The target is a bacterial stress-response A/B barrel domain-containing protein.

Target sequence: MLHHIVLFTWNDKVPAGHPAIAANELRQYAATLDGLVSYHCGPNAGHTPTAADFAVSAVFEDVAAWHAYDTADEHNRIRAEIFGPYVATRSVIQFDS

Starting antibody Fv, with its heavy (H:) and light (L:) chains each numbered sequentially: VH: QVQLQESGPGLVKPSETLSLTCTVSGFPVTSYSMHWVRQAPGKGLEWLGVIAHQGTALYNTPFTSRLTISVDTSKNQFSLKLSSVTAADTAVYYCARAKERAFDHWGQGTLVTVSS VL: EIVLTQSPDFQSVTPKEKVTITCRASQSVSNELHWYQQKPDQSPKLLIKHASELLSGIPSRFSGSGSGTDFTLTINSLEAEDAATYYCQQGYRIPFTFGQGTKLEIK

In silico complex, binder last:
Amino acid sequence: MLHHIVLFTWNDKVPAGHPAIAANELRQYAATLDGLVSYHCGPNAGHTPTAADFAVSAVFEDVAAWHAYDTADEHNRIRAEIFGPYVATRSVIQFDS
Amino acid sequence: QVQLQESGPGLVKPSETLSLTCTVSGFPVTSYSMHWVRQAPGKGLEWLGVIAHQGTALYNTPFTSRLTISVDTSKNQFSLKLSSVTAADTAVYYCARAKERAFDHWGQGTLVTVSS
Amino acid sequence: EIVLTQSPDFQSVTPKEKVTITCRASQSVSNELHWYQQKPDQSPKLLIKHASELLSGIPSRFSGSGSGTDFTLTINSLEAEDAATYYCQQGYRIPFTFGQGTKLEIK
Repeated sequence: MLHHIVLFTWNDKVPAGHPAIAANELRQYAATLDGLVSYHCGPNAGHTPTAADFAVSAVFEDVAAWHAYDTADEHNRIRAEIFGPYVATRSVIQFDS
Repeated sequence: QVQLQESGPGLVKPSETLSLTCTVSGFPVTSYSMHWVRQAPGKGLEWLGVIAHQGTALYNTPFTSRLTISVDTSKNQFSLKLSSVTAADTAVYYCARAKERAFDHWGQGTLVTVSS
Repeated sequence: EIVLTQSPDFQSVTPKEKVTITCRASQSVSNELHWYQQKPDQSPKLLIKHASELLSGIPSRFSGSGSGTDFTLTINSLEAEDAATYYCQQGYRIPFTFGQGTKLEIK
């Protein structure tokens, strides 16, 4: 199984309430996917003083399932419209289990 | 062989809960998003909702207060409950599998009549 | 919600003629537009996925085209068994939606 984890920080243009909108967009998209084992996303819970602002934690059956997720037009729209104007930094890691 | 089979009561009284089960064979129910679609007599197709990985369910807006979709992975089944039914809920109910966001396999459908 | 509007609602056609059914989306659905055939008392059957990809076992007289908001299902040289109701469906965003249907009858 392929784990896909993305961490974001917001820039100073992010509107109030935007992290909830972003999470909802991603969850709606994730519900349409094949080969997705688990999908969780949301804003920083606030328990760690140096944490990022928003995360995606996904598990795919294989790389092909992740590639389909990553390249779909709806994902590209979410990336460009919901995240792009407001993300300052993005870090990604993938690992196998 | 991929197969989907709806089961449940064909007659439900107004104000009660409509309850259906889809039995899935040929693939694990957790491998695809699983959907419910209905068709009132002589009418078009209406998407009701989906259950995806780890029991995550999303519903069409008119049904968010009345509809529950759930999965039983040990039985390879998923279910629909629609509360507070009226005559407007009379329809053929289909379970369907989505692959690449298209419904490639459908159950045979089951007619549920809400009698007043 | 993405609304799909099919045209025509109903068409009576002669065998061997070309039939064109259109589906217009209220906003772009990219190529996430799929076509189904439903015969009386049967479940819908997927004919074409992603606008133009013909499913295995579907006759080559069926074809699909379009992207974005405007899509077409074409039946070249209609056969008697093609009398059915045809639906488009978008898979771009939840909630998934269907067109209202196009009923084809044979003259």

All structures and outcomes here are computed predictions, not laboratory measurements.

H:Leu58, in CDR-H2, rests against Gln28 and Ala31 on a target helix. What does H:Leu58Phe do?

This variant is predicted to bind more tightly than the start and becomes the running best. Phenylalanine keeps both contacts and adds target Arg27, probably because its broad ring covers more of the helix.

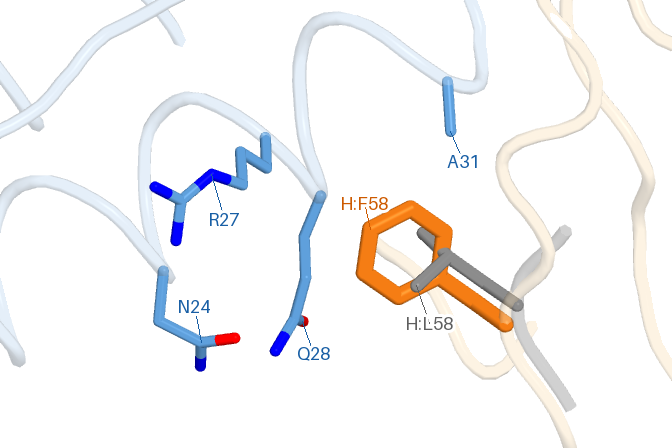
H:Leu58Phe, with the old side chain in gray, the new one in orange, and target Arg27, Gln28 and Ala31 in blue. These views use one predicted model apiece and draw its polar contacts as dashes; the text counts only contacts that most of the models share.

In CDR-L3, L:Phe96 lies against target Thr32. How does L:Phe96Asp fare?

It comes out behind in the prediction, so phenylalanine stays. Aspartate makes no lasting target contact. A short, charged side chain is presumably a poor substitute for a ring that can cover threonine's methyl group.

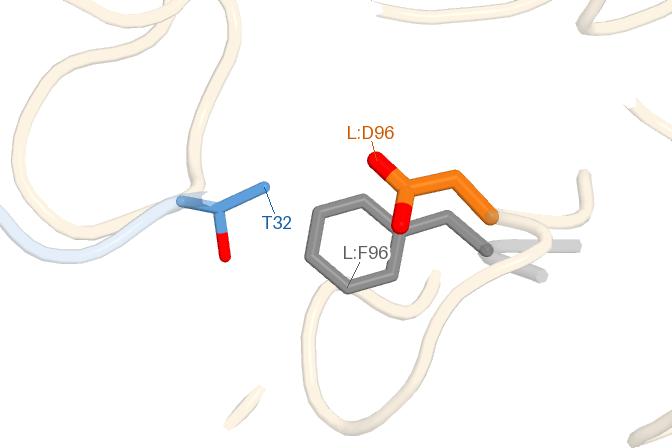
L:Phe96Asp beside target Thr32.

L:Ile94 also touches target Thr32. What follows from swapping it for its isomer, with L:Ile94Leu?

Predicted binding tightens, and the mutation is carried forward. Leucine holds Thr32 and also reaches target Gln28, although H:Gln54 loses a hydrogen bond to the backbone of target Tyr39. Branching farther from the backbone seems to fit this spot better.

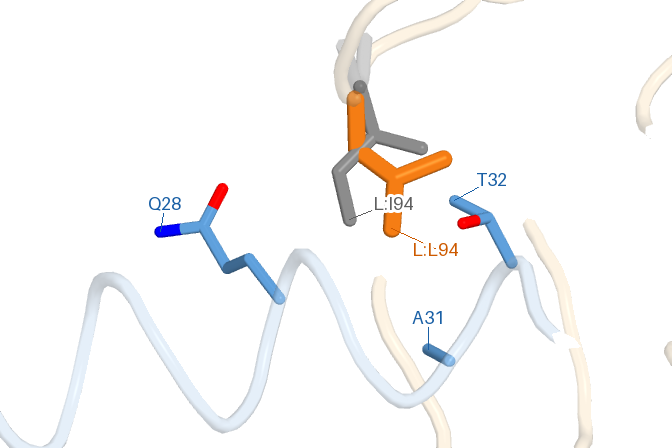
L:Ile94Leu with target Gln28, Ala31 and Thr32.

L:Arg93 forms salt bridges with target Glu25 and Glu74 but also sits near target Arg77. What happens when L:Arg93Glu reverses its charge?

The variant falls far behind in the prediction, and arginine is retained. No reliable bound structure emerges, so new contacts cannot be read. Repulsion from the two target glutamates is a likely cause.

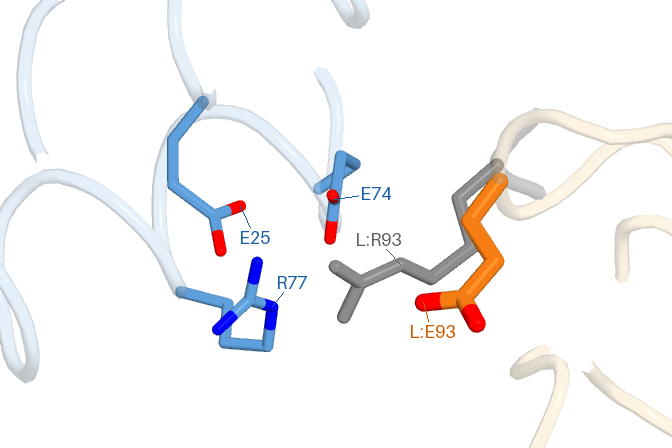
L:Arg93Glu laid onto the earlier design's pose, near target Glu25, Glu74 and Arg77.

H:Val50 only grazes target Ala31. What is the effect of a longer side chain, H:Val50Met?

It is predicted to bind more weakly and is dropped. Methionine settles against Ala31, and H:His53 gains a hydrogen bond to the backbone of target Leu33. However, H:Ser31, H:Tyr32 and H:Gln54 lose their respective contacts with target Gly35, Asp34 and Ser38. The extra bulk may nudge the heavy-chain loops out of place.

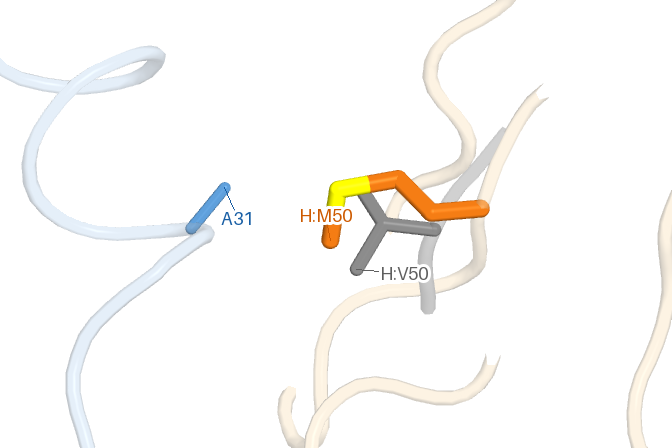
H:Val50Met next to target Ala31.

On a target strand, H:Gln54 touches Ser38 and hydrogen-bonds to His40. How does H:Gln54Ser compare?

The prediction puts it behind the running best, which stands. Serine appears too short to reach the strand and has no stable contact. H:Ser31 and H:Tyr32 also let go of target Gly35 and Asp34.

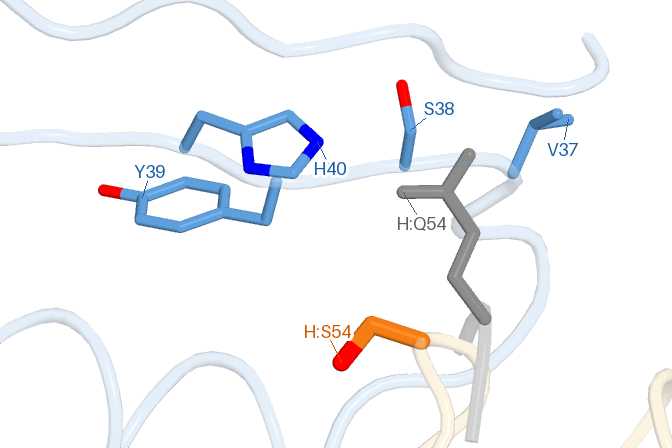
H:Gln54Ser facing target Ser38, Tyr39 and His40.

H:His53 nestles among target Ala30, Leu36, Ser38 and Tyr39. What does H:His53Leu bring?

Weaker binding is predicted, so histidine stays. Leucine keeps only Leu36. H:Gln54 picks up packing and a hydrogen bond with target Tyr39, while H:Ser31 loses its bond to target Gly35. A flat ring probably spans this site better than a branched aliphatic group.

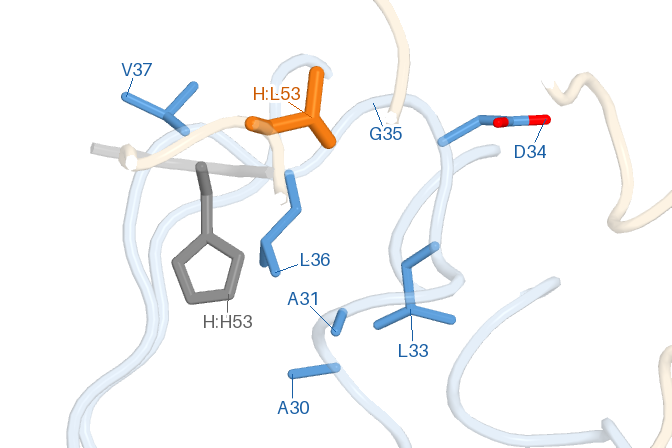
H:His53Leu with nearby target residues, including Ala30 and Leu36.

H:Ser31, in CDR-H1, shares a backbone-to-backbone hydrogen bond with target Gly35. Where does H:Ser31Tyr land?

It comes out about level in the prediction and is not adopted. Tyrosine preserves the bond, which needs no particular side chain, and leans on target Asp34, Gly35 and Glu61. The contacts do not explain why this added packing brings no gain.

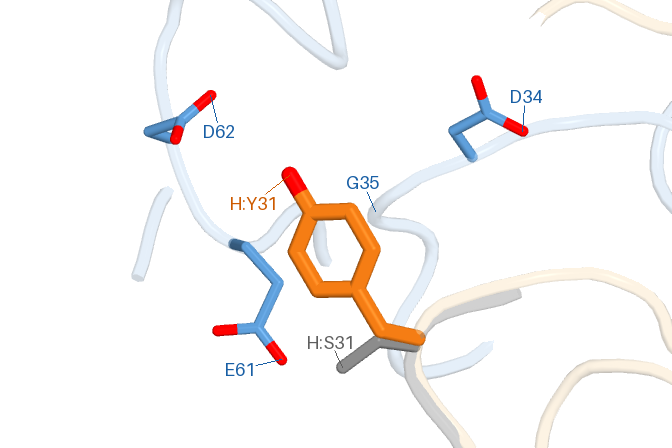
H:Ser31Tyr near target Asp34, Gly35 and Glu61.

L:Tyr92 lies against target Asp73 and Glu74 and hydrogen-bonds to the latter, while H:Val50 skims target Ala31. What if L:Tyr92Trp is combined with H:Val50Met?

The pair is predicted to bind much more weakly, and neither is kept. Methionine meets Ala31, and tryptophan retains the packing but not the hydrogen bond. H:Gln54 loses target Ser38 and His40, and H:Phe58 loses target Arg27. Since H:Val50Met alone cost less, tryptophan probably adds to the damage, perhaps by leaving Glu74 without that polar partner.

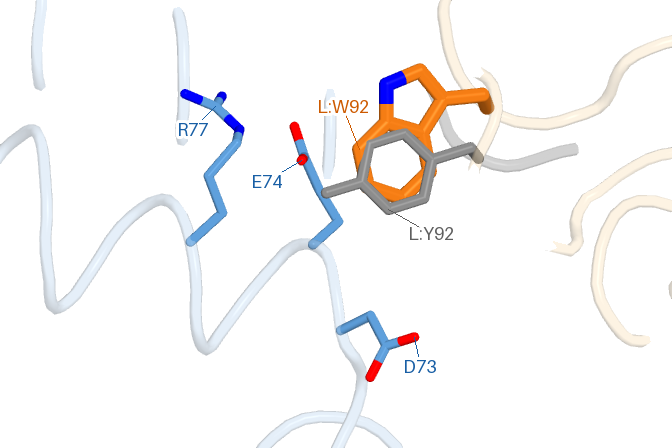
L:Tyr92Trp beside target Asp73, Glu74 and Arg77.

H:Tyr32 touches target Asp34, and H:Ser33 just brushes target Ala31, Thr32 and Leu33. How do H:Tyr32Arg and H:Ser33Pro perform together?

They come out ahead in the prediction, and both join the running best. Arginine forms a salt bridge with Asp34, and proline presses against Thr32 and Leu33. Meanwhile, H:Ser31 loses its bond to target Gly35, and H:Glu100 now sits near the like charge of Asp34. Charge pairing and a snugger, stiffer loop could each help, but their shares cannot be separated.

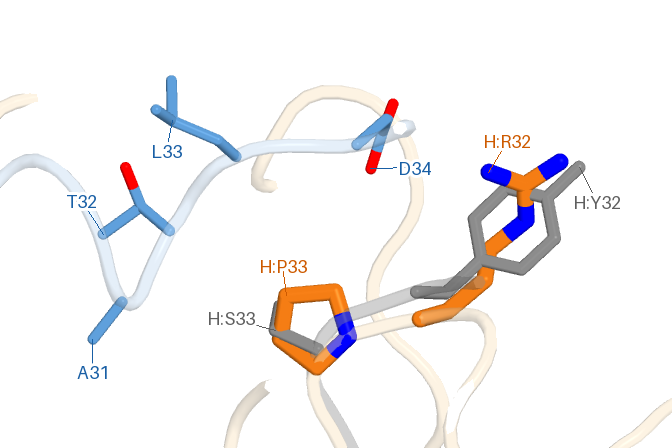
H:Tyr32Arg and H:Ser33Pro with target Thr32, Leu33 and Asp34.

H:Ala52 sits against target Ala31, whereas H:Met34 has no persistent target contact. What comes of H:Met34Gln with H:Ala52Asp?

This variant is predicted to bind more weakly and is set aside. Aspartate still touches Ala31, and H:Gln34 stays off the target. H:His53 loses target Ala30, Ser38 and Tyr39, while H:Gln54 gains a hold on Tyr39. A carboxylate may be unwelcome against alanine's methyl group, though replacing methionine could also disturb the antibody's own packing.

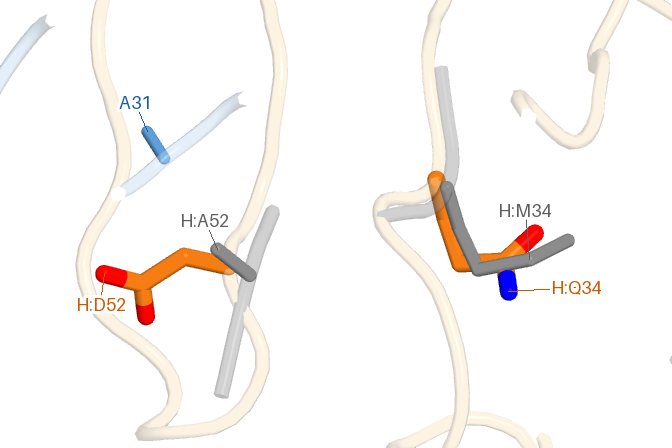
H:Ala52Asp and H:Met34Gln, shown with target Ala31.

L:Leu94 spans target Gln28 and Thr32. How does the design respond to L:Leu94His?

It drops behind in the prediction, so leucine remains. Histidine keeps Thr32 but trades Gln28 for target Ala31. Isoleucine also missed Gln28, which suggests that reaching it is part of leucine's advantage.

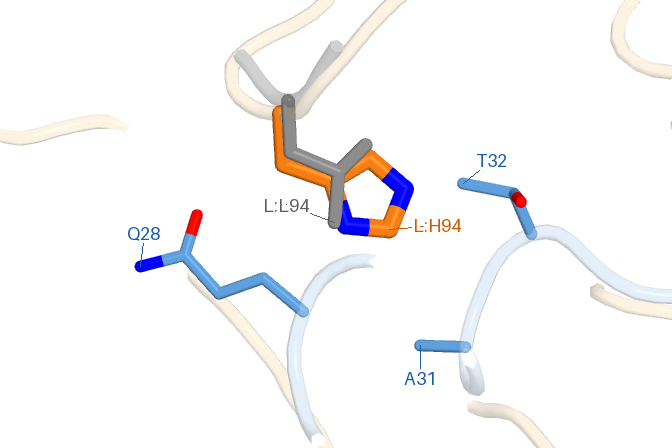
L:Leu94His against target Gln28, Ala31 and Thr32.

H:Pro33 contacts target Thr32 and Leu33. What is the result of H:Pro33Tyr?

Much weaker binding is predicted, and proline is kept. Tyrosine lies on target Ala30 and Ala31 instead and hydrogen-bonds to the Ala30 backbone. H:Ala52 loses Ala31, and H:His53 loses target Ala30 and Tyr39. The large ring apparently makes its contacts by crowding out CDR-H2.

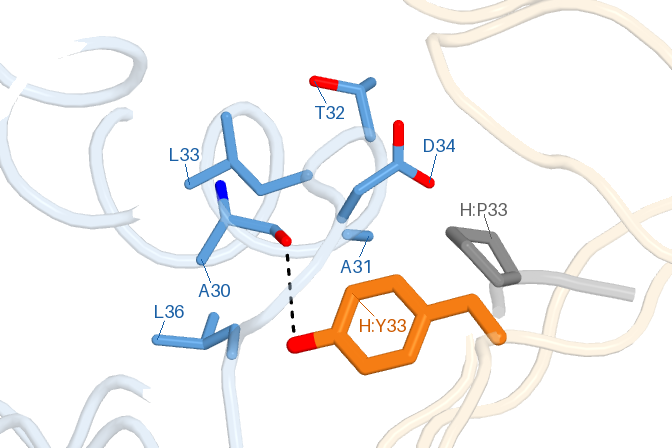
H:Pro33Tyr among target Ala30, Ala31, Thr32 and Leu33.

In the running best, H:His53 still meets target Ala30, Leu36, Ser38 and Tyr39. What about H:His53Trp?

Predicted binding is about the same, and histidine stays. Tryptophan keeps those partners, adds target Arg27 and Ala31, and hydrogen-bonds to the Tyr39 backbone. Taken with the leucine variant, this suggests that an aromatic ring matters here but enlarging it offers little.

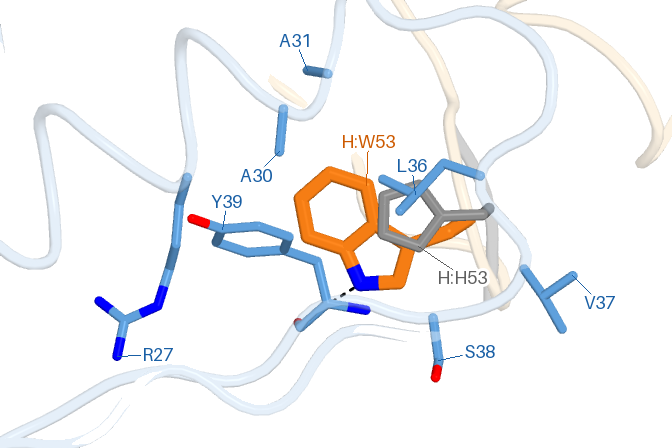
H:His53Trp with target Arg27, Ala30, Leu36, Ser38 and Tyr39.

L:Tyr92 covers target Asp73 and Glu74, with a hydrogen bond to Glu74. How does L:Tyr92Lys do?

The two are roughly tied in the prediction, leaving the running best unchanged. Lysine forms a salt bridge with Glu74 but gives up the packing and approaches the positive target Arg77. These effects plausibly cancel.

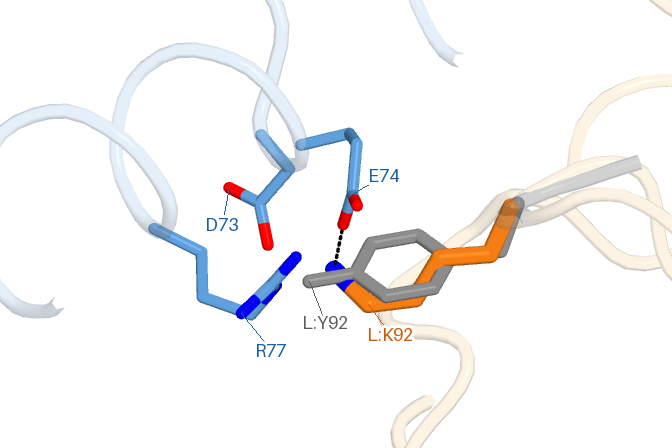
L:Tyr92Lys near target Asp73, Glu74 and Arg77.

L:Arg93 pairs with target Glu25 and Glu74, resting on the latter, close to target Arg77. What does L:Arg93Lys change?

Predicted binding hardly moves, and arginine remains. Lysine is still near Arg77 but makes neither salt bridge. Given how glutamate fared, positive charge near this mostly acidic patch may count for more than the exact pairings.

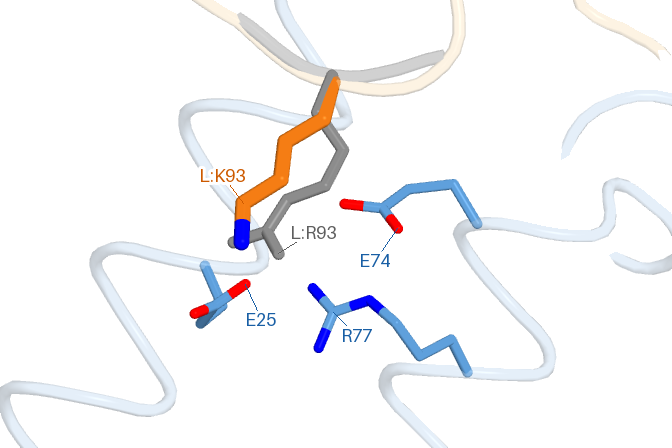
L:Arg93Lys with target Glu25, Glu74 and Arg77.

H:Ala52 touches target Ala31, and L:Leu94 touches target Gln28 and Thr32. Where do H:Ala52Tyr and L:Leu94Ile leave the design?

It comes out far behind in the prediction, and both mutations are discarded. The modelled complex is too uncertain to assign contacts. Isoleucine already trailed leucine, and tyrosine may not fit where alanine meets the helix, but H:Ala52Tyr was not tested alone.

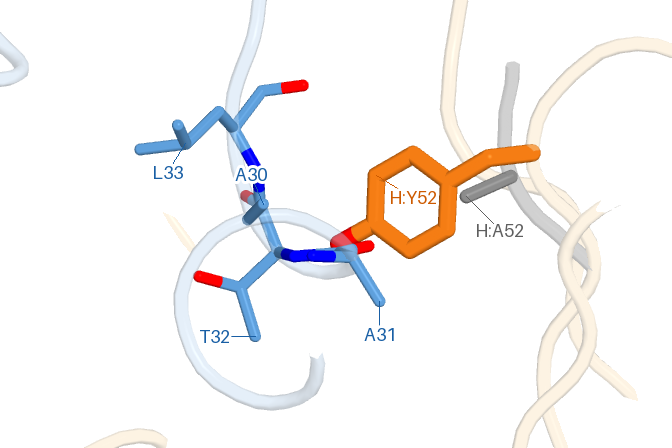
H:Ala52Tyr laid onto the earlier design's pose, by target Ala30, Ala31, Thr32 and Leu33.

H:Met34 does not steadily engage the target. What happens with H:Met34Ser?

The prediction is essentially unchanged, and methionine stays. Serine makes no lasting contact either, although H:Glu100 is no longer close to the charge of target Asp34. This tolerance hints that H:Ala52Asp was the costlier partner of H:Met34Gln, without proving it.

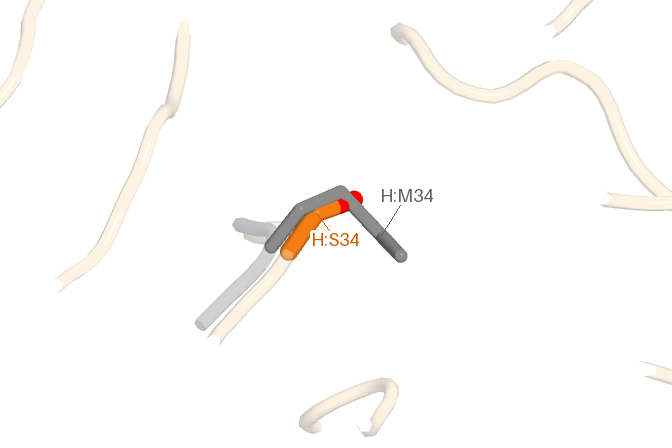
H:Met34Ser, with no target residue close enough to be drawn.

The best design overall carries H:Tyr32Arg, H:Ser33Pro, H:Leu58Phe and L:Ile94Leu. It is predicted to bind far more tightly than the start, with a confidently modelled interface.

Its sequence: VH: QVQLQESGPGLVKPSETLSLTCTVSGFPVTSRPMHWVRQAPGKGLEWLGVIAHQGTAFYNTPFTSRLTISVDTSKNQFSLKLSSVTAADTAVYYCARAKERAFDHWGQGTLVTVSS VL: EIVLTQSPDFQSVTPKEKVTITCRASQSVSNELHWYQQKPDQSPKLLIKHASELLSGIPSRFSGSGSGTDFTLTINSLEAEDAATYYCQQGYRLPFTFGQGTKLEIK

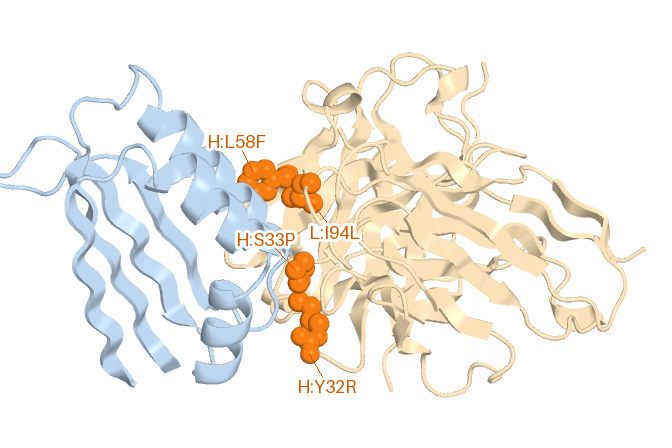
The whole final complex, with the target in pale blue, the binder in pale orange and side chains that differ from the start as orange spheres.

The predictions favor a binder that fits closely over the target helix from Arg27 to Thr32, using an aromatic ring at H:58, leucine at L:94 and phenylalanine at L:96. Compact residues appear to suit the tight positions, as with H:Pro33, H:Val50 and H:Ala52. Along the target strand from Ser38 to His40, they favor histidine or tryptophan at H:53 and a polar side chain with glutamine's reach at H:54.

The target's acidic residues seem best met by positive or hydrogen-bonding partners: arginine at H:32 for Asp34 (tested only alongside H:Pro33), arginine or lysine at L:93 near Glu25 and Glu74, and tyrosine or lysine at L:92 for Glu74.

The predictions argue against acidic residues at L:93, L:96 and probably H:52, and against added bulk at H:33, H:50 and probably H:52 and L:92. Extra contacts alone do not ensure tighter predicted binding, especially when they displace those of neighboring residues.